Scientist: An isoleucine in a loop, just past a helix, marks this site on our target, Leucine Rich repeats (2 copies) from Pirellulaceae. The binder is a nanobody, numbered sequentially rather than by an antibody scheme.

The target sequence is: MPKEPDPVEIVEFLKSQGVHIRMRKSGQVHTLDFSDCDWKPDDHSIHQLEVLQNLEVLNCEQAPLTDAAVESILRHSGVKLLTLSGTGLSTEAIKRLRQNLIGCRIIA

The starting nanobody is: EVQLVESGGGLVQPGGSLTLSCAASGSPVTDMLMAWYRQAPGKKRELVAGIAINGNTRYMDSVKGRFTISRDNAKNSVYLQMNSLRAEDTAVYYCTAEEFSDYSDGVKEYWGQGTLVTVSS

Folding the sequences together gives this model.
Amino acid sequence: MPKEPDPVEIVEFLKSQGVHIRMRKSGQVHTLDFSDCDWKPDDHSIHQLEVLQNLEVLNCEQAPLTDAAVESILRHSGVKLLTLSGTGLSTEAIKRLRQNLIGCRIIA
Amino acid sequence: EVQLVESGGGLVQPGGSLTLSCAASGSPVTDMLMAWYRQAPGKKRELVAGIAINGNTRYMDSVKGRFTISRDNAKNSVYLQMNSLRAEDTAVYYCTAEEFSDYSDGVKEYWGQGTLVTVSS
């Protein structure tokens, strides 16, 4: 089956906020890096980003995330690099992410 | 201490099937992130498939649809069902486990001895 692109509305919104984005040739997002972006995702925004199909790099440094974000982050089962330093996630939440994201380096 | 023993490797023709088994001791497979890596001669080790504590699975692109990882809690074992084998699947396959400490942010990583899979006519 051919790969479907990620929803254009989500991608264009992220671009409009100045998010550093790397795209795959399929139209699927590869990298989201919020570290140098004034707009930071909260738990609600991370939930909306679950529609992204093949995310590999996610840098949410300093984002206002809580443990409520864990299930949304876990939806990105192919993530290989996850940065969560400076978020509101507990040690327990980070441990749960480490246990359940296969092949993922987590910087917390 | 966690120990991992692989079995099931062998010689198989292209298009054939094999089931690899990994028997674990020292900790339940449901408490560890379990995975299969492989290494062909002259190549780097690469993740083939994994099964997380919550049951989520991950596969490398080249094996999706052909390989299936599973676990059997009663036998404390993990399996890799390999179908439609190709010459490029020839490698030593290693079972791995990641055990997470209650006392630190650290992860203990365990590796089996490896089992050889040769796909050749």

How do they meet?

Colleague: Every structure and outcome here comes from computed predictions of the interface, and none from measurement. That isoleucine, target I102, lies against binder L33 in CDR1, L47 in the framework, and A52 and R58 in CDR2. Along the helix, CDR2's I53 and N54 meet target Q99 and N100, while CDR3's F100 rests on target R98 and Q99 and its D102 pairs with target K95.

Scientist: The starting design is the current lead. In the first round, does N54->L gain or lose affinity?

Colleague: It loses predicted affinity. Leucine still lies against target N100, but the backbone hydrogen bond between the two positions disappears. Binder N56 picks up a bond to the backbone of target N100, apparently too little to compensate.

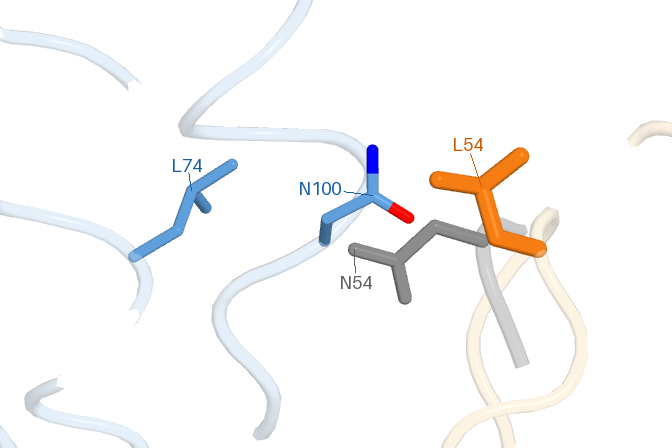
N54->L is shown near target L74 and N100, with the old side chain gray, the new one orange and target residues blue. Each close-up shows one of several predicted models, with close polar atoms joined by dashes; the text follows the consensus of the predictions, so the two can differ.

Scientist: Would P28->T/D31->T/I53->V/D102->E be a step backward?

Colleague: More like standing still, in the predictions. Binder T31 and V53 gain backbone hydrogen bonds to target Q99, while E102 loses aspartate's salt bridge to target K95. Binder position 28 stays out of contact. Gains and losses may cancel, and the current lead stays.

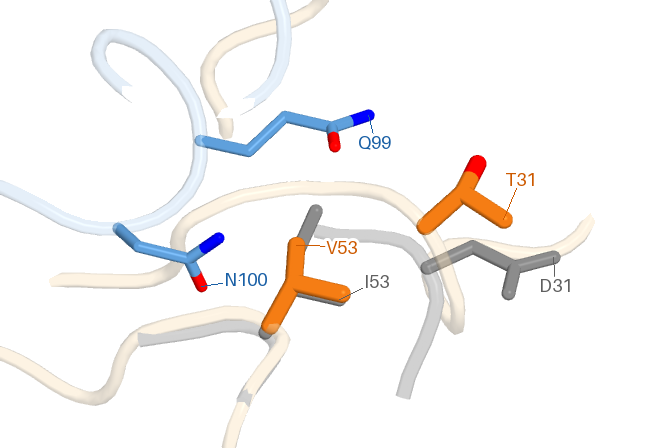
I53->V and D31->T are shown with target Q99 and N100.

Scientist: Tell me plainly whether N54->Y helps or harms.

Colleague: It harms predicted binding. Asparagine fits against target N100, whereas the tyrosine variant cannot be placed reliably. The ring may be too bulky there, though no dependable contacts confirm that.

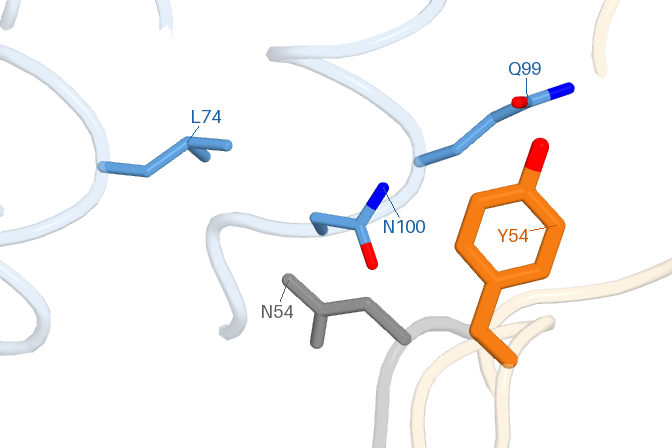
N54->Y is shown with target L74, Q99 and N100.

Scientist: Suppose I53->L were introduced. What would happen to binding?

Colleague: Little change is predicted, so it is not kept. Leucine preserves the contact with target Q99 but drops a backbone hydrogen bond to target N100. This position seems to tolerate a similar aliphatic side chain.

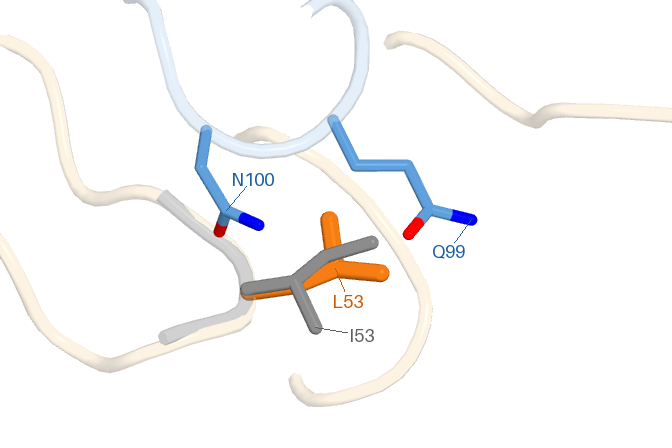
I53->L is shown beside target Q99 and N100.

Scientist: Does R58->A/F100->Q/D102->L/D105->E gain or lose affinity against the current lead?

Colleague: It is computed to lose affinity, and its placement becomes uncertain. The mutations remove the arginine that hydrogen-bonds to the backbone of target G78 and I102, the ring against target R98 and Q99, and the charge facing target K95. Binder D105 has no steady contact to lose. No single mutation can be blamed.

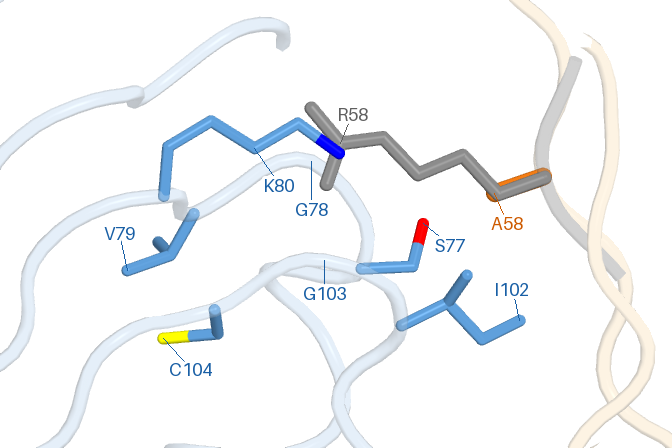
R58->A is shown with target residues including G78, K80 and I102.

Scientist: Would A52->F set the binder back?

Colleague: Yes, predicted binding worsens greatly, with no trustworthy arrangement of the complex. Binder A52 tucks its methyl group against target N100 and I102, and I infer that a phenyl ring has no room there.

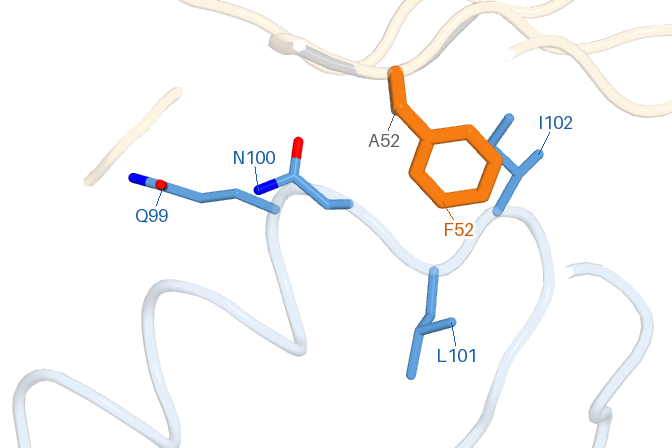
A52->F is laid onto the earlier design's pose beside target Q99, N100, L101 and I102.

Scientist: And does A52->D help or harm?

Colleague: It harms predicted binding severely, again leaving the placement unresolved. Aspartate is much smaller than phenylalanine, but it is still larger than alanine and would probably bury a charge beside target I102. Both results suggest a snug, nonpolar spot.

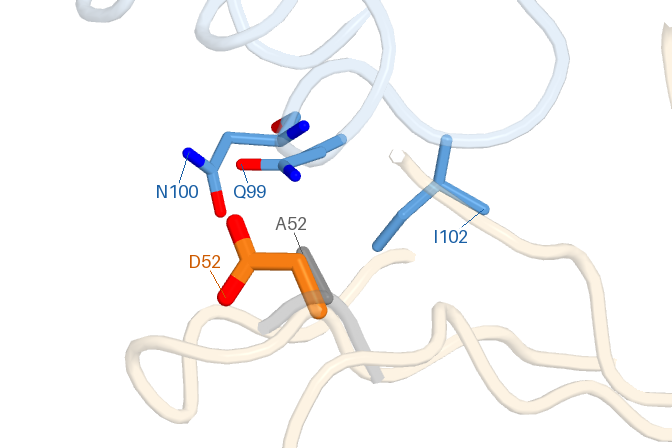
A52->D is laid onto the earlier design's pose beside target Q99, N100 and I102.

Scientist: Suppose the round brings I53->N/N54->S/R58->Y/D105->H. What happens?

Colleague: Binding is expected to weaken sharply, and no reliable complex emerges. In the current lead, I53 and N54 hold target Q99 and N100, R58 reaches target G78 and I102, and D105 has no stable partner. Disturbing both CDR2 patches may be too much, but the effects cannot be separated.

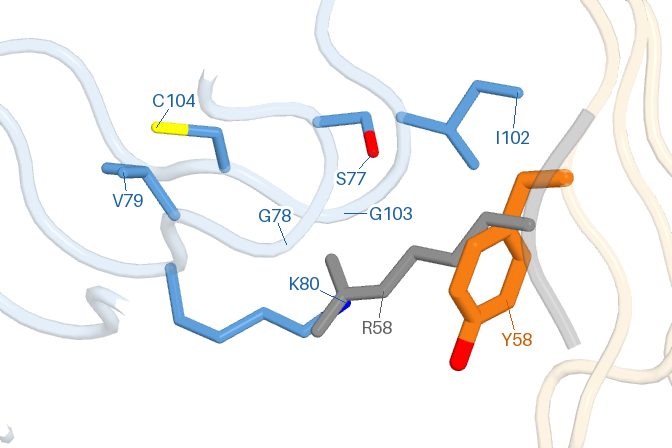
R58->Y is shown with target residues including G78, K80 and I102.

Scientist: Is affinity gained or lost with L33->Y/N54->Q/N56->Y/F100->N?

Colleague: A great deal of predicted affinity is lost. Larger side chains replace binder L33 against target I102, N54 against target N100, and N56, which only brushes the site. The ring against target R98 and Q99 also goes. Crowding and lost packing are plausible, but the new geometry is too uncertain to tell.

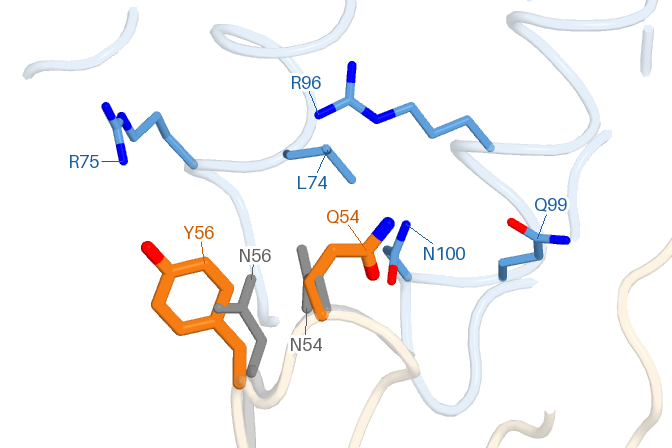
N54->Q and N56->Y are laid onto the earlier design's pose near target L74, R75, R96, Q99 and N100.

Scientist: Would N54->E be a step backward?

Colleague: No, a predicted step forward, and it becomes the current lead. Glutamate keeps the packing and backbone hydrogen bond with target N100, bonds further to that residue, and forms a salt bridge with target R96. Binder N56 gains a bond to the backbone of target N100, while binder R58 stops resting on target K80. The N56 bond also appears with leucine at 54, so glutamate's reach and negative charge are the likelier explanation.

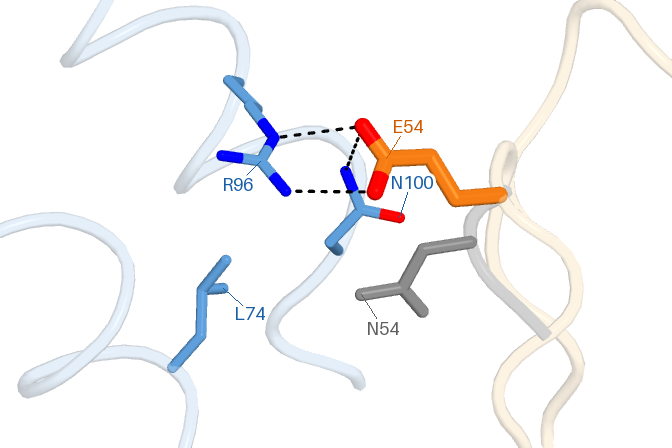
N54->E is shown with target L74, R96 and N100.

Scientist: On that background, does E54->M/R58->T/S101->T/D105->N help or harm?

Colleague: It does great harm to modelled binding, and the binder has no clear position. Methionine cannot form the salt bridge to target R96, and threonine is probably too short for arginine's bonds to the target backbone. Binder S101 only grazes target K95 and D105 has no lasting contact, so I suspect the CDR2 mutations, without proof.

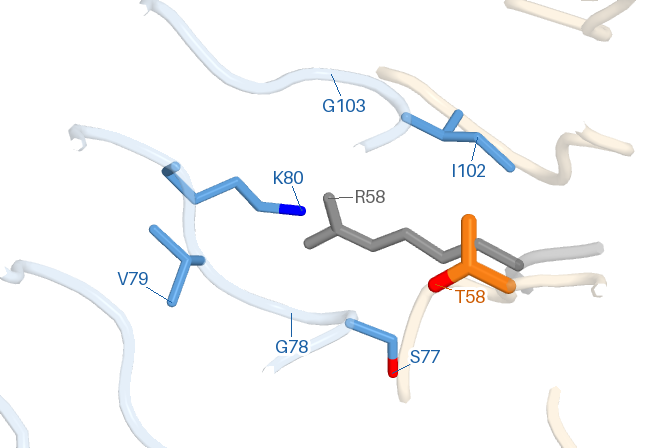
R58->T is shown with target residues including G78, K80 and I102.

Scientist: What would happen with G50->D/I53->L/F100->V/D102->F?

Colleague: Predicted binding would be much weaker, with no dependable structure. Binder G50 sits at the edge of target I102, where aspartate would add bulk and charge. Valine offers less surface to target R98 and Q99, and phenylalanine cannot form a salt bridge with target K95. I53->L alone is neutral in the starting design, which points toward the others.

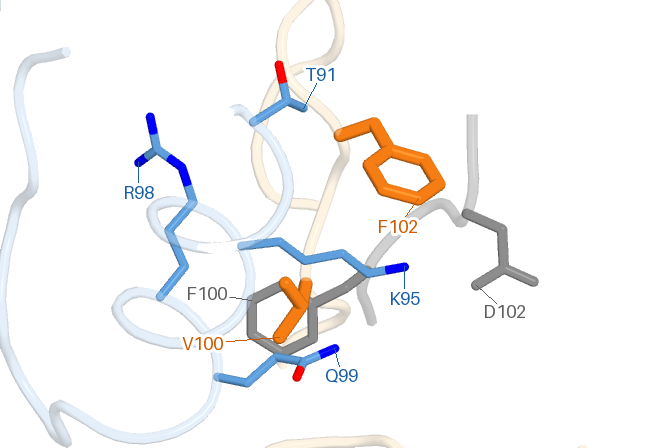
F100->V and D102->F are laid onto the earlier design's pose near target T91, K95, R98 and Q99.

Scientist: Does the N56->S variant gain or lose affinity?

Colleague: It loses affinity in the prediction. Binder N56 hydrogen-bonds to the backbone of target N100, while serine merely skims target N100 and I102. Serine is polar too, but seems too short to make that bond.

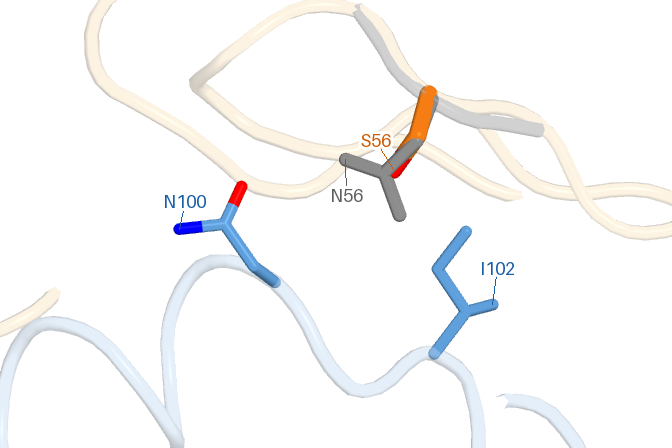
N56->S is shown beside target N100 and I102.

Scientist: Would L33->R/G50->T/N56->Q/S101->G move the binder backward?

Colleague: Yes, a long way in predicted binding, and its placement becomes doubtful. Binder L33 and G50 border target I102, which probably suits neither a charge nor added bulk. Glutamine lengthens the side chain that bonds to target N100, and glycine replaces a serine that just reaches target K95. Their shares of the loss are unknown.

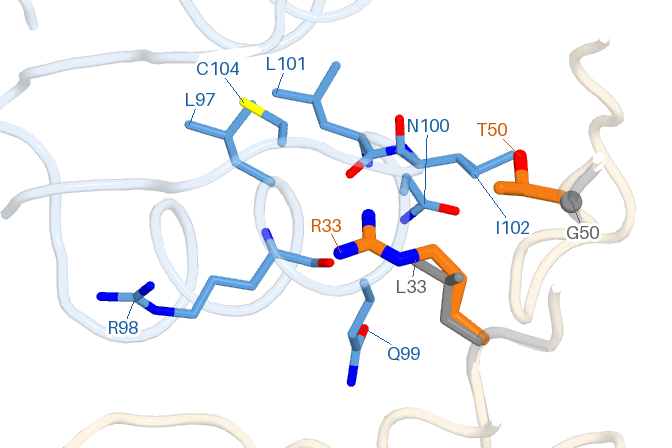
L33->R and G50->T are laid onto the earlier design's pose near target residues including R98, N100 and I102.

Scientist: Plainly, does M32->L/R58->K/S104->A/D105->A help or harm?

Colleague: It helps predicted binding, and all four mutations enter the current lead. Lysine keeps the packing and backbone hydrogen bond at target I102. It gives up target G78, but no longer puts a positive charge close to target K80, which may relieve repulsion. Binder positions 32, 104 and 105 make no steady contact before or after, yet this round does not isolate lysine as the cause.

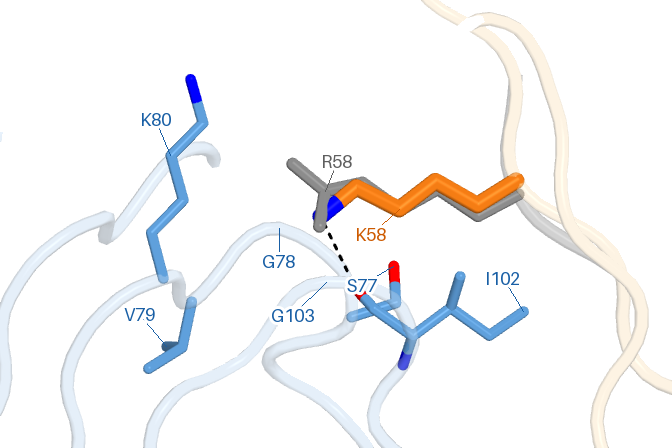
R58->K is shown with target residues including G78, K80 and I102.

Scientist: Suppose T30->S/S101->G/Y103->G/G106->D were added. What then?

Colleague: Binding is predicted to improve, and this becomes the current lead. Binder G101 gains a backbone hydrogen bond to target K95, and binder G103 lightly touches target T91. Binder A104, unchanged in this round, now settles against target T91 and I94 and makes a backbone hydrogen bond to target R98. Binder positions 30 and 106 remain out of contact. The glycines may let CDR3 bend closer to the helix, though the credit belongs to the set.

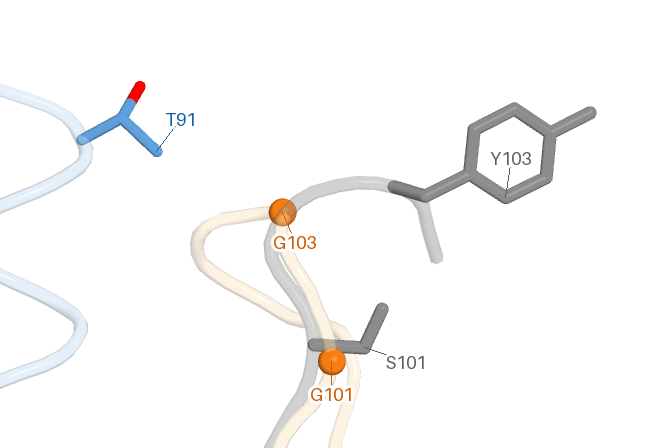
S101->G and Y103->G are shown with target T91.

Scientist: Does the reversion E54->N gain or lose affinity now?

Colleague: It loses computed affinity, so E54 stays. Asparagine retains the hydrogen bonds and packing with target N100, but the salt bridge to target R96 goes, as does binder N56's bond to the target backbone. That supports a role for the negative charge.

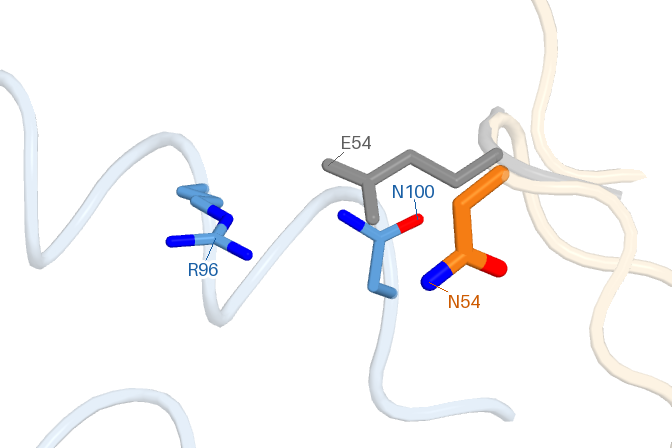
E54->N is shown with target R96 and N100.

Scientist: Would G50->S/T57->Y/E98->D/A105->R be a step backward?

Colleague: Yes, predicted binding falls steeply, and the complex can no longer be modelled with confidence. In the current lead, binder G50 and T57 only brush target I102, while binder E98 and A105 graze target R98. Serine and tyrosine may crowd the isoleucine, and the new arginine may repel target R98, but such faint contacts do not settle the cause.

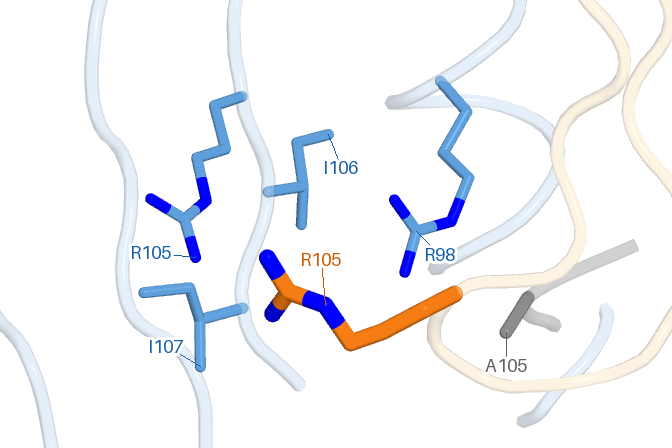
A105->R is laid onto the earlier design's pose near target R98, R105, I106 and I107.

Scientist: Tell me whether E54->N/K58->R/A104->T/A105->P helps or harms.

Colleague: It harms predicted binding greatly. The salt bridge to target R96 and binder N56's bond vanish again. Arginine regains target G78 but returns its charge to the vicinity of target K80. Binder T104 loses alanine's hold on target T91, I94 and R98, and binder P105 loses a faint touch on target R98. The drop exceeds that of E54->N alone, suggesting that the other mutations together add harm.

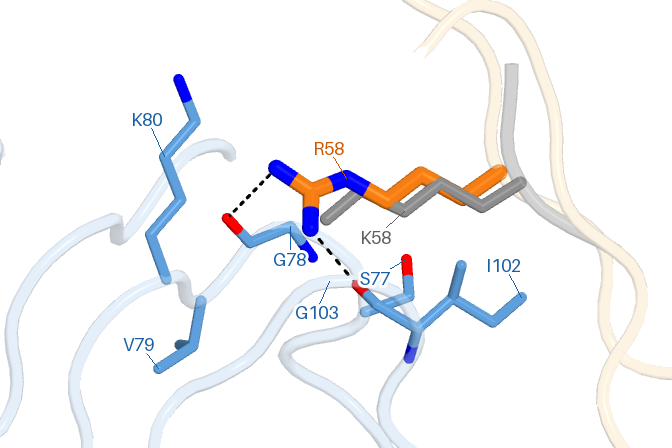
K58->R is shown with target residues including G78, K80 and I102.

Scientist: Which design comes out best overall?

Colleague: The current lead, which carries T30->S/M32->L/N54->E/R58->K/S101->G/Y103->G/S104->A/D105->A/G106->D. It is predicted to bind far better than the starting nanobody, and its interface is modelled with confidence.

Its sequence is: EVQLVESGGGLVQPGGSLTLSCAASGSPVSDLLMAWYRQAPGKKRELVAGIAIEGNTKYMDSVKGRFTISRDNAKNSVYLQMNSLRAEDTAVYYCTAEEFGDGAADVKEYWGQGTLVTVSS

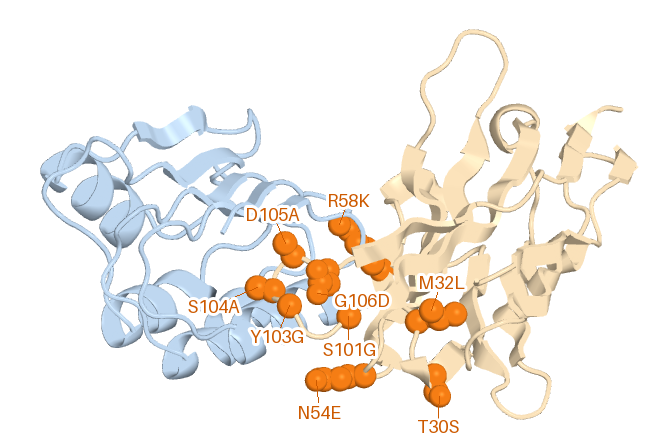
The whole final complex is shown with the target pale blue, the binder pale orange and the side chains that differ from the start as orange spheres.

Scientist: So what does this target want from a binder?

Colleague: The predictions favor a close, nonpolar fit around target I102, from binder L33, L47 and a small A52, with binder K58 bonding to that isoleucine's backbone while staying clear of target K80. Along the helix, they favor an aliphatic side chain at binder 53 against target Q99, glutamate at 54 to reach target R96 and N100, and asparagine at 56 for the backbone of target N100. In CDR3, the favored arrangement keeps binder F100 on target R98 and Q99, with glycines at binder 101 and 103 and alanine at 104 against target T91 and I94. The evidence for the CDR3 choices, L33 and K58 comes only from grouped mutations, and that for L47 from its contact alone.

The clearest things to avoid are bulk or negative charge at binder 52, giving up the glutamate at 54, and shortening 56. Less certainly, the predictions also disfavor enlarging binder G50 or L33, or removing the ring at binder 100.